# A helical minibinder against the CII protein of bacteriophage 186

Our target was the regulatory protein CII of bacteriophage 186: MFDYRVSKQSHFDNACRAFSNTHKGSLVQIAEAIGLTPQILRNKLNPEQPHMLTCVDLMKLTDVTEDASLLDGLLEQLQCQPSVPVNEVCEANMPGYLLGATAEVGKLASEAVSGERLTYTRVAEFKKTVNNAVRLLTLAGVTISSRLHSNPAFNSAVDAVAGMGASLV

Our starting point was this 87-residue minibinder: SEAIKKIKKEARKAVKQVRKVVKKAEDPEEKEELSDNADETEEFVDSIDDDSDLEPLLDLLLEMIRALKLIERMLERQFRRERRRRR

Every structure and binding outcome we'll discuss came from a model, and none was measured.

Let's begin with the site, a largely helical, hydrophobic surface. In the starting model, the binder's first helix lay along the target from P95 to V113. Its third helix ran from the target's R147 and L148, past L137 and V130, to the loop carrying L118. In each round, mutations were made together on the best design so far, which we'll call the reference.

## Along the third helix

Round 1 changed E to K at position 55, M to A at 64 and I to E at 65. The thing to know about this set is that it was predicted to weaken the interaction greatly. The binder's M64 had rested on the target's T102 and V105, I65 on L137 and M164, and E55 on F154. Afterwards, the model could not place the binder reliably. Shrinking one hydrophobic side chain and charging its neighbour plausibly spoiled the packing.

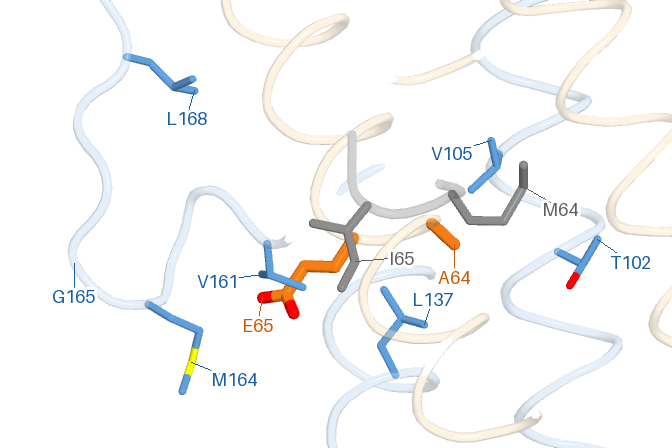
I65E and M64A near the target's V105, L137 and M164, with old side chains gray, new ones orange and target residues blue. Here and below, any dashes link polar atoms that lie close in one sampled model; the discussion ignores those that don't recur across predictions.

Round 2 changed L to K at position 54, E to Y at 55 and E to R at 72. This binder was expected to bind far less avidly than the reference, and it had no dependable pose. Its L54 had touched the target's R147 and L148, and E72 had touched V130. Lysine beside R147 might be repelled, but we can't separate that from the other mutations.

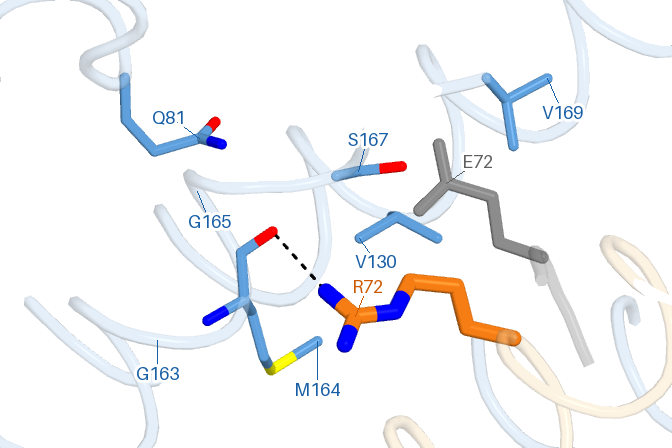
E72R near the target's Q81, V130 and M164.

Round 3 changed L to Q at position 57, L to V at 58 and F to M at 79. Under this variant, the modelled interaction was strongly disfavoured. The binder's L57 had covered the target's M94 and L98, L58 had grazed V158, and F79 had sat against L118, Y120 and V123. No clear pose remained, perhaps because hydrophobic cover was reduced at both ends of the helix.

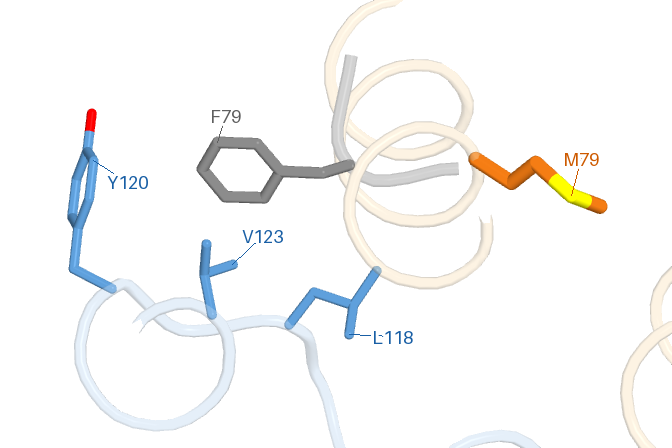
F79M, overlaid on the earlier design's pose, with the target's L118, Y120 and V123.

## Around the target's L98

Round 4 changed E to L at position 10, L to F at 61 and E to F at 82. The model flagged this one as probably far looser than the reference, and left its placement uncertain. The binder's L61 had fitted against the target's L98, L137 and A140, where a ring might be too bulky. Phenylalanine at 82 also could not make the side-chain hydrogen bond that glutamate had offered the backbone of the target's L118.

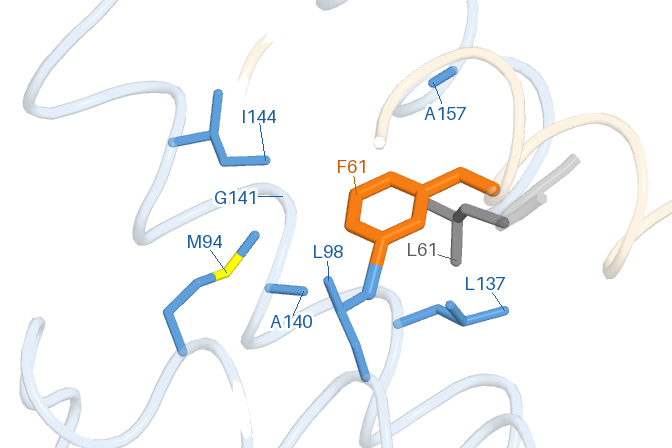
L61F among the target's L98, L137 and A140.

Round 5 changed E to L at position 10 again, with L to Y at 61 and Q to I at 78. Next to the reference, this variant was predicted to bind far worse, again without a trustworthy pose. The binder's Q78 had leaned on the target's L118. Both aromatic rings at 61 had now fared badly, consistent with crowding, though the shared mutation at 10 was still a suspect.

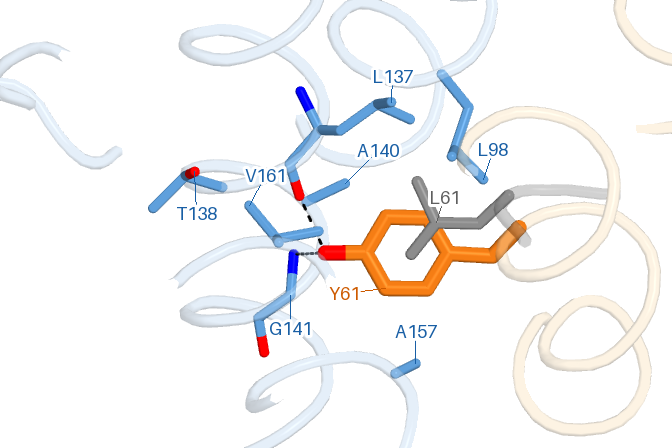
L61Y near the target's L98, L137 and A140.

Round 6 changed E to L at position 10 once more, with L to A at 62 and K to R at 69. This combination was computed to be favourable for binding, and it became the reference. The pose shifted. Where the binder's E10 had met the target's L99, T102 and A103, L10 met L98, L99 and T102, a sensible setting for a hydrophobic side chain. Position 62 moved from the target's V161 to M164, and position 69 from L168 to V130. We can't divide the credit, but leucine at 10 was evidently tolerable, which turned suspicion onto its earlier companions.

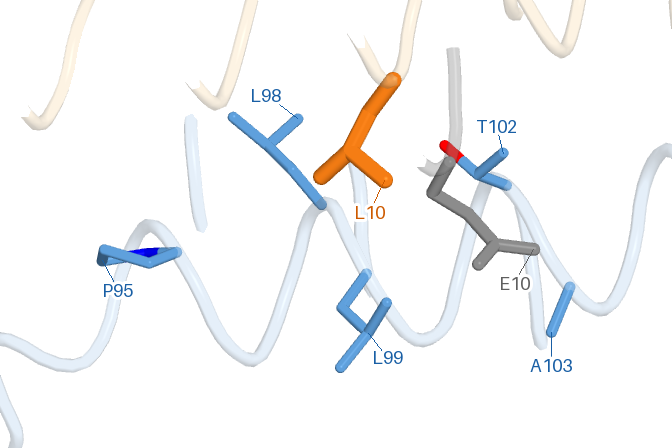
E10L beside the target's L98, L99 and T102.

## From the target's V130 to the L118 loop

Round 7 changed E to G at position 72, L to V at 75 and R to Q at 87. What matters about this trio is that it greatly weakened the predicted interaction. In the reference, the binder's E72 formed a salt bridge with the target's K127, L75 lay against A112 and F126, and R87 had no lasting contact. The variant found no convincing pose. Glycine cannot make that bridge and tends to destabilize helices, while valine has less reach than leucine.

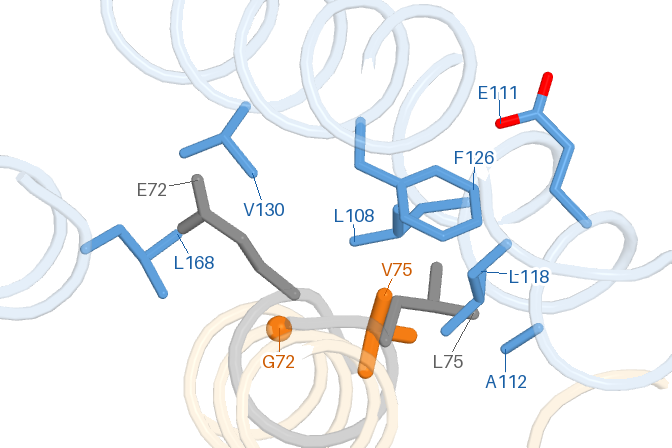
L75V and E72G near the target's A112, F126 and V130.

Round 8 changed E to G at position 72, F to A at 79 and R to G at 86. We would expect this binder to bind far less avidly than the reference. Its placement was again unresolved. Besides removing the salt bridge, it lost the ring that had covered the target's L118, T119, Y120 and V123. Any relief from taking the binder's R86 away from the similarly charged target R117 apparently fell short.

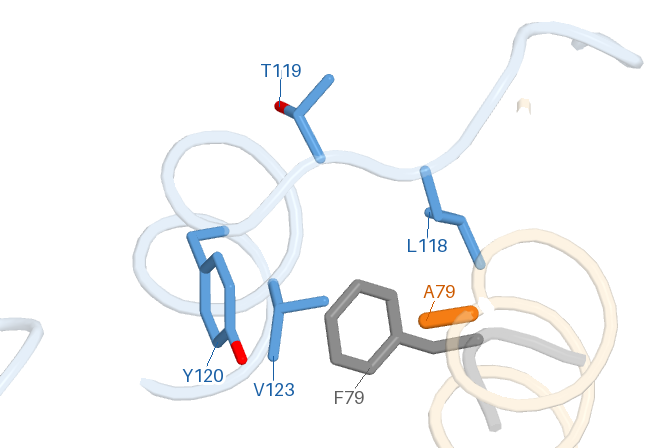
F79A, superimposed on the earlier design's pose, with the target's L118, Y120 and V123.

Round 9 changed R to S at position 66, R to E at 69 and E to R at 82. With these in place, the computed interaction was heavily disfavoured, and no pose was credible. The binder's R66 had reached the target's L168, R69 had reached V130, and E82 had bonded to the L118 backbone. Shortening one arginine and reversing two charges left several possible culprits.

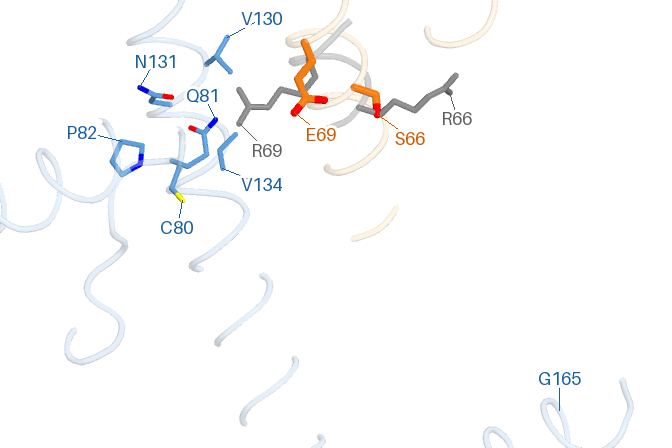
R69E and R66S near the target's Q81, V130 and N131.

## The target's V105, R147 and A109

Round 10 changed A to L at position 14, L to D at 54 and R to Q at 87. The prediction flagged this set as probably tighter than the reference, and we carry it forward as the new one. The binder's A14 had only brushed the target's T102 and V105, whereas L14 settled against V105. At 54, leucine's packing on the target's I144 and R147 gave way to a salt bridge with R147 and contact with L148. Position 87 still had no stable partner, so fuller packing and charge pairing were the likelier contributors.

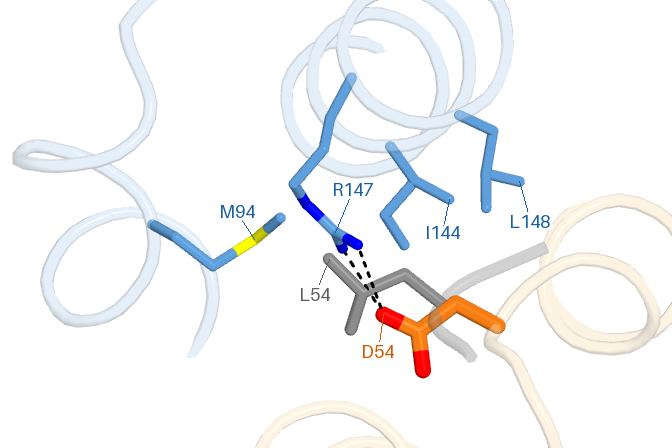
L54D beside the target's I144, R147 and L148.

Round 11 changed Q to E at position 17, E to K at 76 and F to K at 79. Compared with the reference, this variant was modelled as binding far worse, with no secure pose. The binder's Q17 had hydrogen-bonded to the backbone of the target's A109, and glutamate lacks glutamine's amide donor. The binder's E76 had paired with the target's K127, which lysine would probably repel. Lysine at 79 also brought charge to a hydrophobic patch.

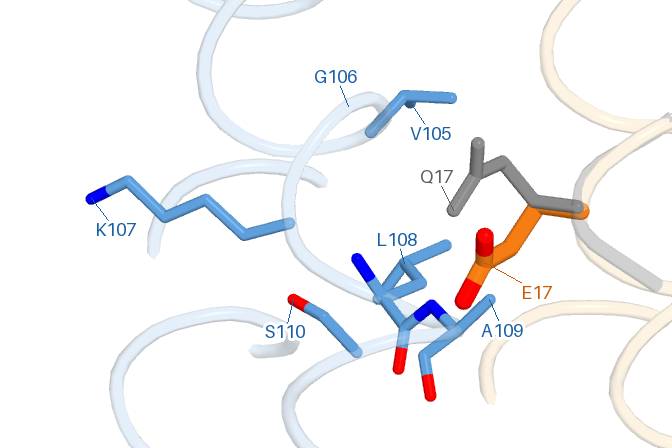
Q17E, placed on the earlier design's pose, with the target's V105, L108 and A109.

## The rim and the central groove

Round 12 changed I to L at position 7, I to L at 71 and E to Q at 82. These were predicted to be roughly neutral for binding, so the reference stood. The binder's L7 only skimmed the target's L98, but L71 kept isoleucine's contact with F126. Q82 preserved the hydrogen bond to the target's L118 backbone, suggesting that this bond needed no negative charge.

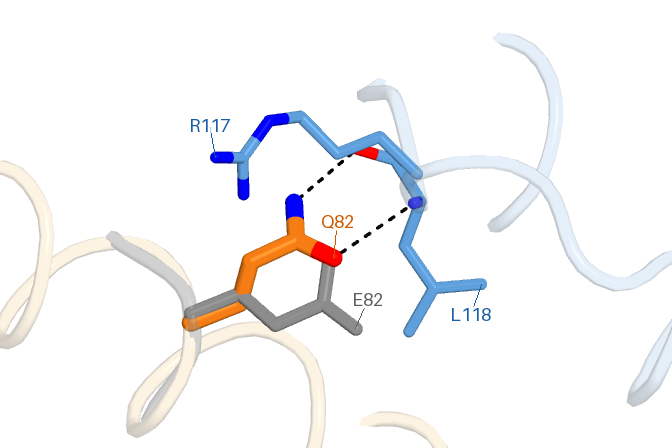
E82Q beside the target's R117 and L118.

Round 13 changed L to Y at position 58, E to W at 76 and Q to W at 78. The point here is that the modelled interaction became much weaker. The binder's L58 had nestled against the target's G141, I144 and S145, but in the shifted pose tyrosine hardly reached them. W76 traded the K127 salt bridge for contact with the target's Y120 and V123, and W78 largely lost L118. The large rings may have kept the helix from seating.

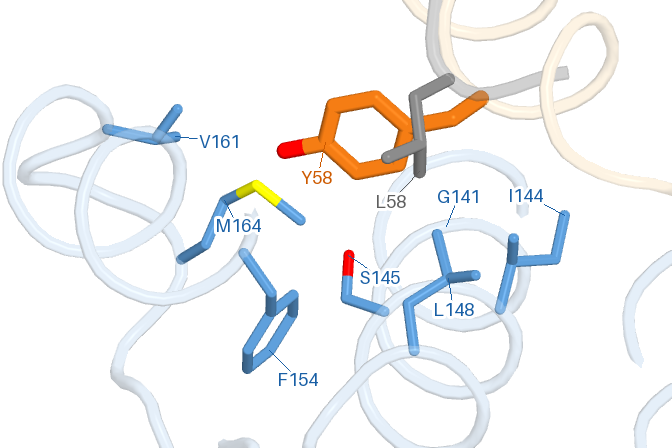
L58Y near the target's G141, I144 and S145.

Round 14 changed L to E at position 14, E to Y at 55 and E to Y at 72. By the model's estimate, this binder should bind much less avidly than the reference. Locally, the contacts hardly explained it: the binder's Y55 packed more fully on the target's L148 and F154, and Y72 gained a hydrogen bond to the target's E76. However, the binder's E14 put charge against the target's V105, and nearby Q17 lost its bond to A109, so the first helix may have suffered.

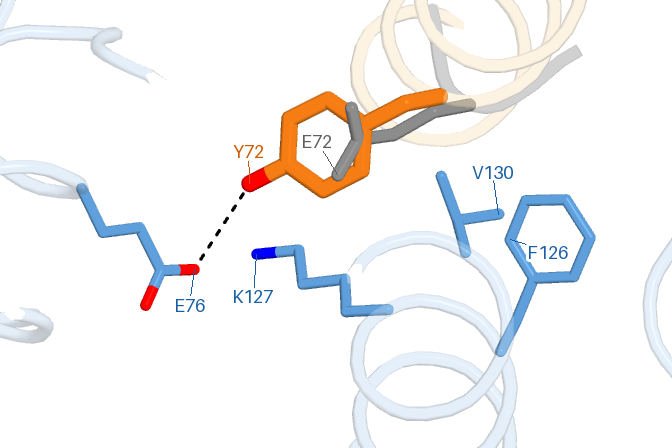
E72Y with the target's E76, K127 and V130.

Round 15 changed D to T at position 54, E to R at 82 and R to Q at 83. Under this variant, the predicted interaction was essentially unaffected, and the reference remained. The binder's T54 touched the target's I144 instead of pairing with R147, R82 bonded to the backbone of G115 instead of L118, and Q83 let go of Y120. Those original polar contacts thus looked replaceable, and arginine at 82 seemed less likely to explain round 9.

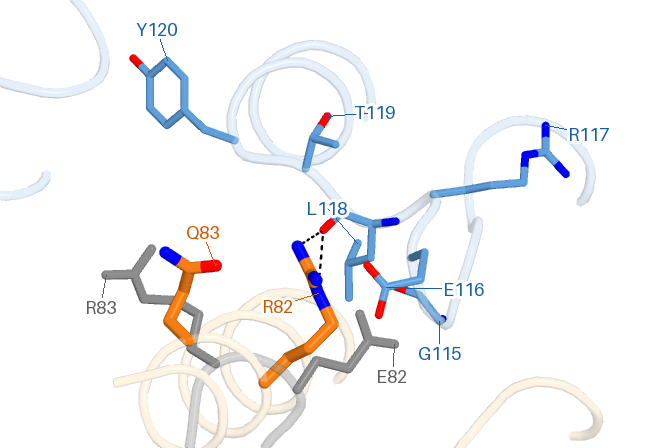
E82R and R83Q near the target's G115, L118 and Y120.

## The target's T102 and R117

Round 16 changed L to K at position 10, K to R at 13 and E to Y at 82. This one was flagged as probably much looser than the reference in the prediction. The pose moved. The binder's L10 had covered the target's A101, T102 and V105, while K10 kept only T102. R13 lost lysine's hydrogen bond to the T102 backbone, and Y82 lost L118. Charge at 10 plausibly suited this surface poorly, as it may have in the starting design.

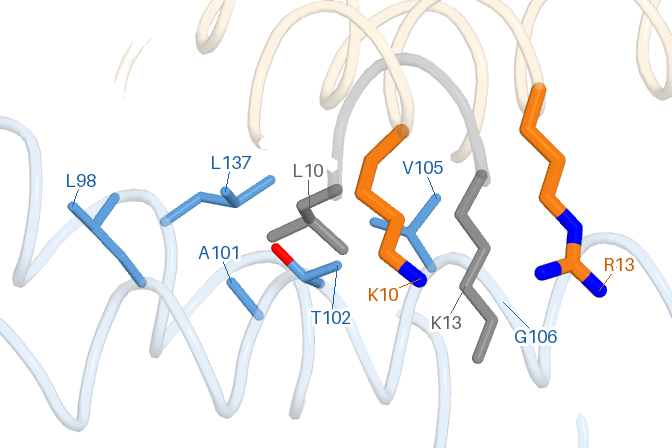
L10K and K13R near the target's A101, T102 and V105.

Round 17 changed K to H at position 24, E to D at 55 and R to S at 86. Beside the reference, this variant was predicted to bind about equally well, and did not replace it. The binder's H24 kept contact with the target's V113, and D55 gave up contacts that were already marginal. S86 removed the positive charge beside the target's R117, with no evident net benefit.

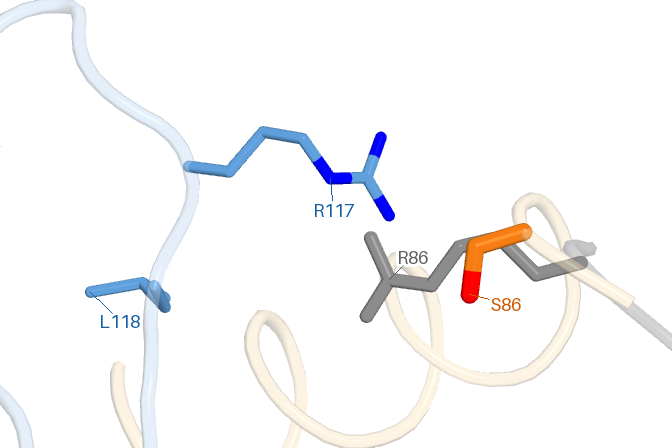
R86S beside the target's R117 and L118.

## The whole interface

The best design was therefore that of round 10, predicted to bind far better than the start, with a confidently modelled interface. It carried L10, A62 and R69 from round 6, plus L14, D54 and Q87.

Here is its sequence: SEAIKKIKKLARKLVKQVRKVVKKAEDPEEKEELSDNADETEEFVDSIDDDSDDEPLLDLLAEMIRALRLIERMLERQFRRERRRRQ

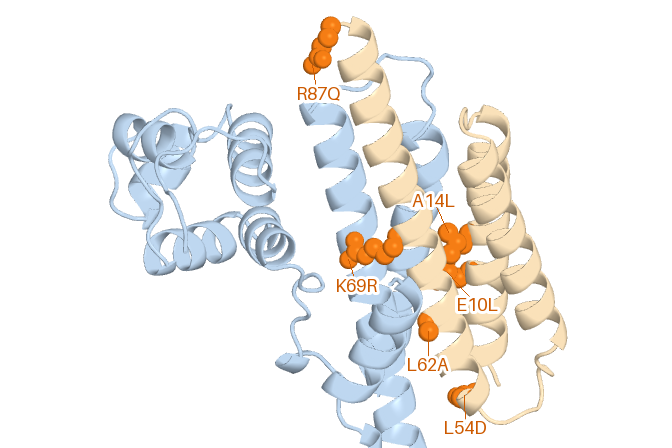
The final complex, with the target pale blue, the binder pale orange and side chains that differ from the start as orange spheres.

So what does this target want? Remembering that no mutation was tested alone, the predictions favoured leucines at binder positions 10 and 14 against the target's V105, with K13 and Q17 bonding to its backbone. On the third helix, they favoured aliphatic side chains at 57, 58, 61, 64 and 65 around the target's L137 and I144. Farther along, L68, I71 and L75 continued that stripe, with phenylalanine at 79 against the target's L118 and Y120.

Around this core, the predictions favoured keeping the binder's E72 and E76 near the target's K127, and arginine at 69. Aspartate at 54 suited the target's R147, although threonine was tolerated, and positions 24, 83 and 86 also had latitude. They argued against charges at 10, 14, 65 or 79, aromatic rings at 58, 61 or 82, and smaller side chains at 64, 75 or 79.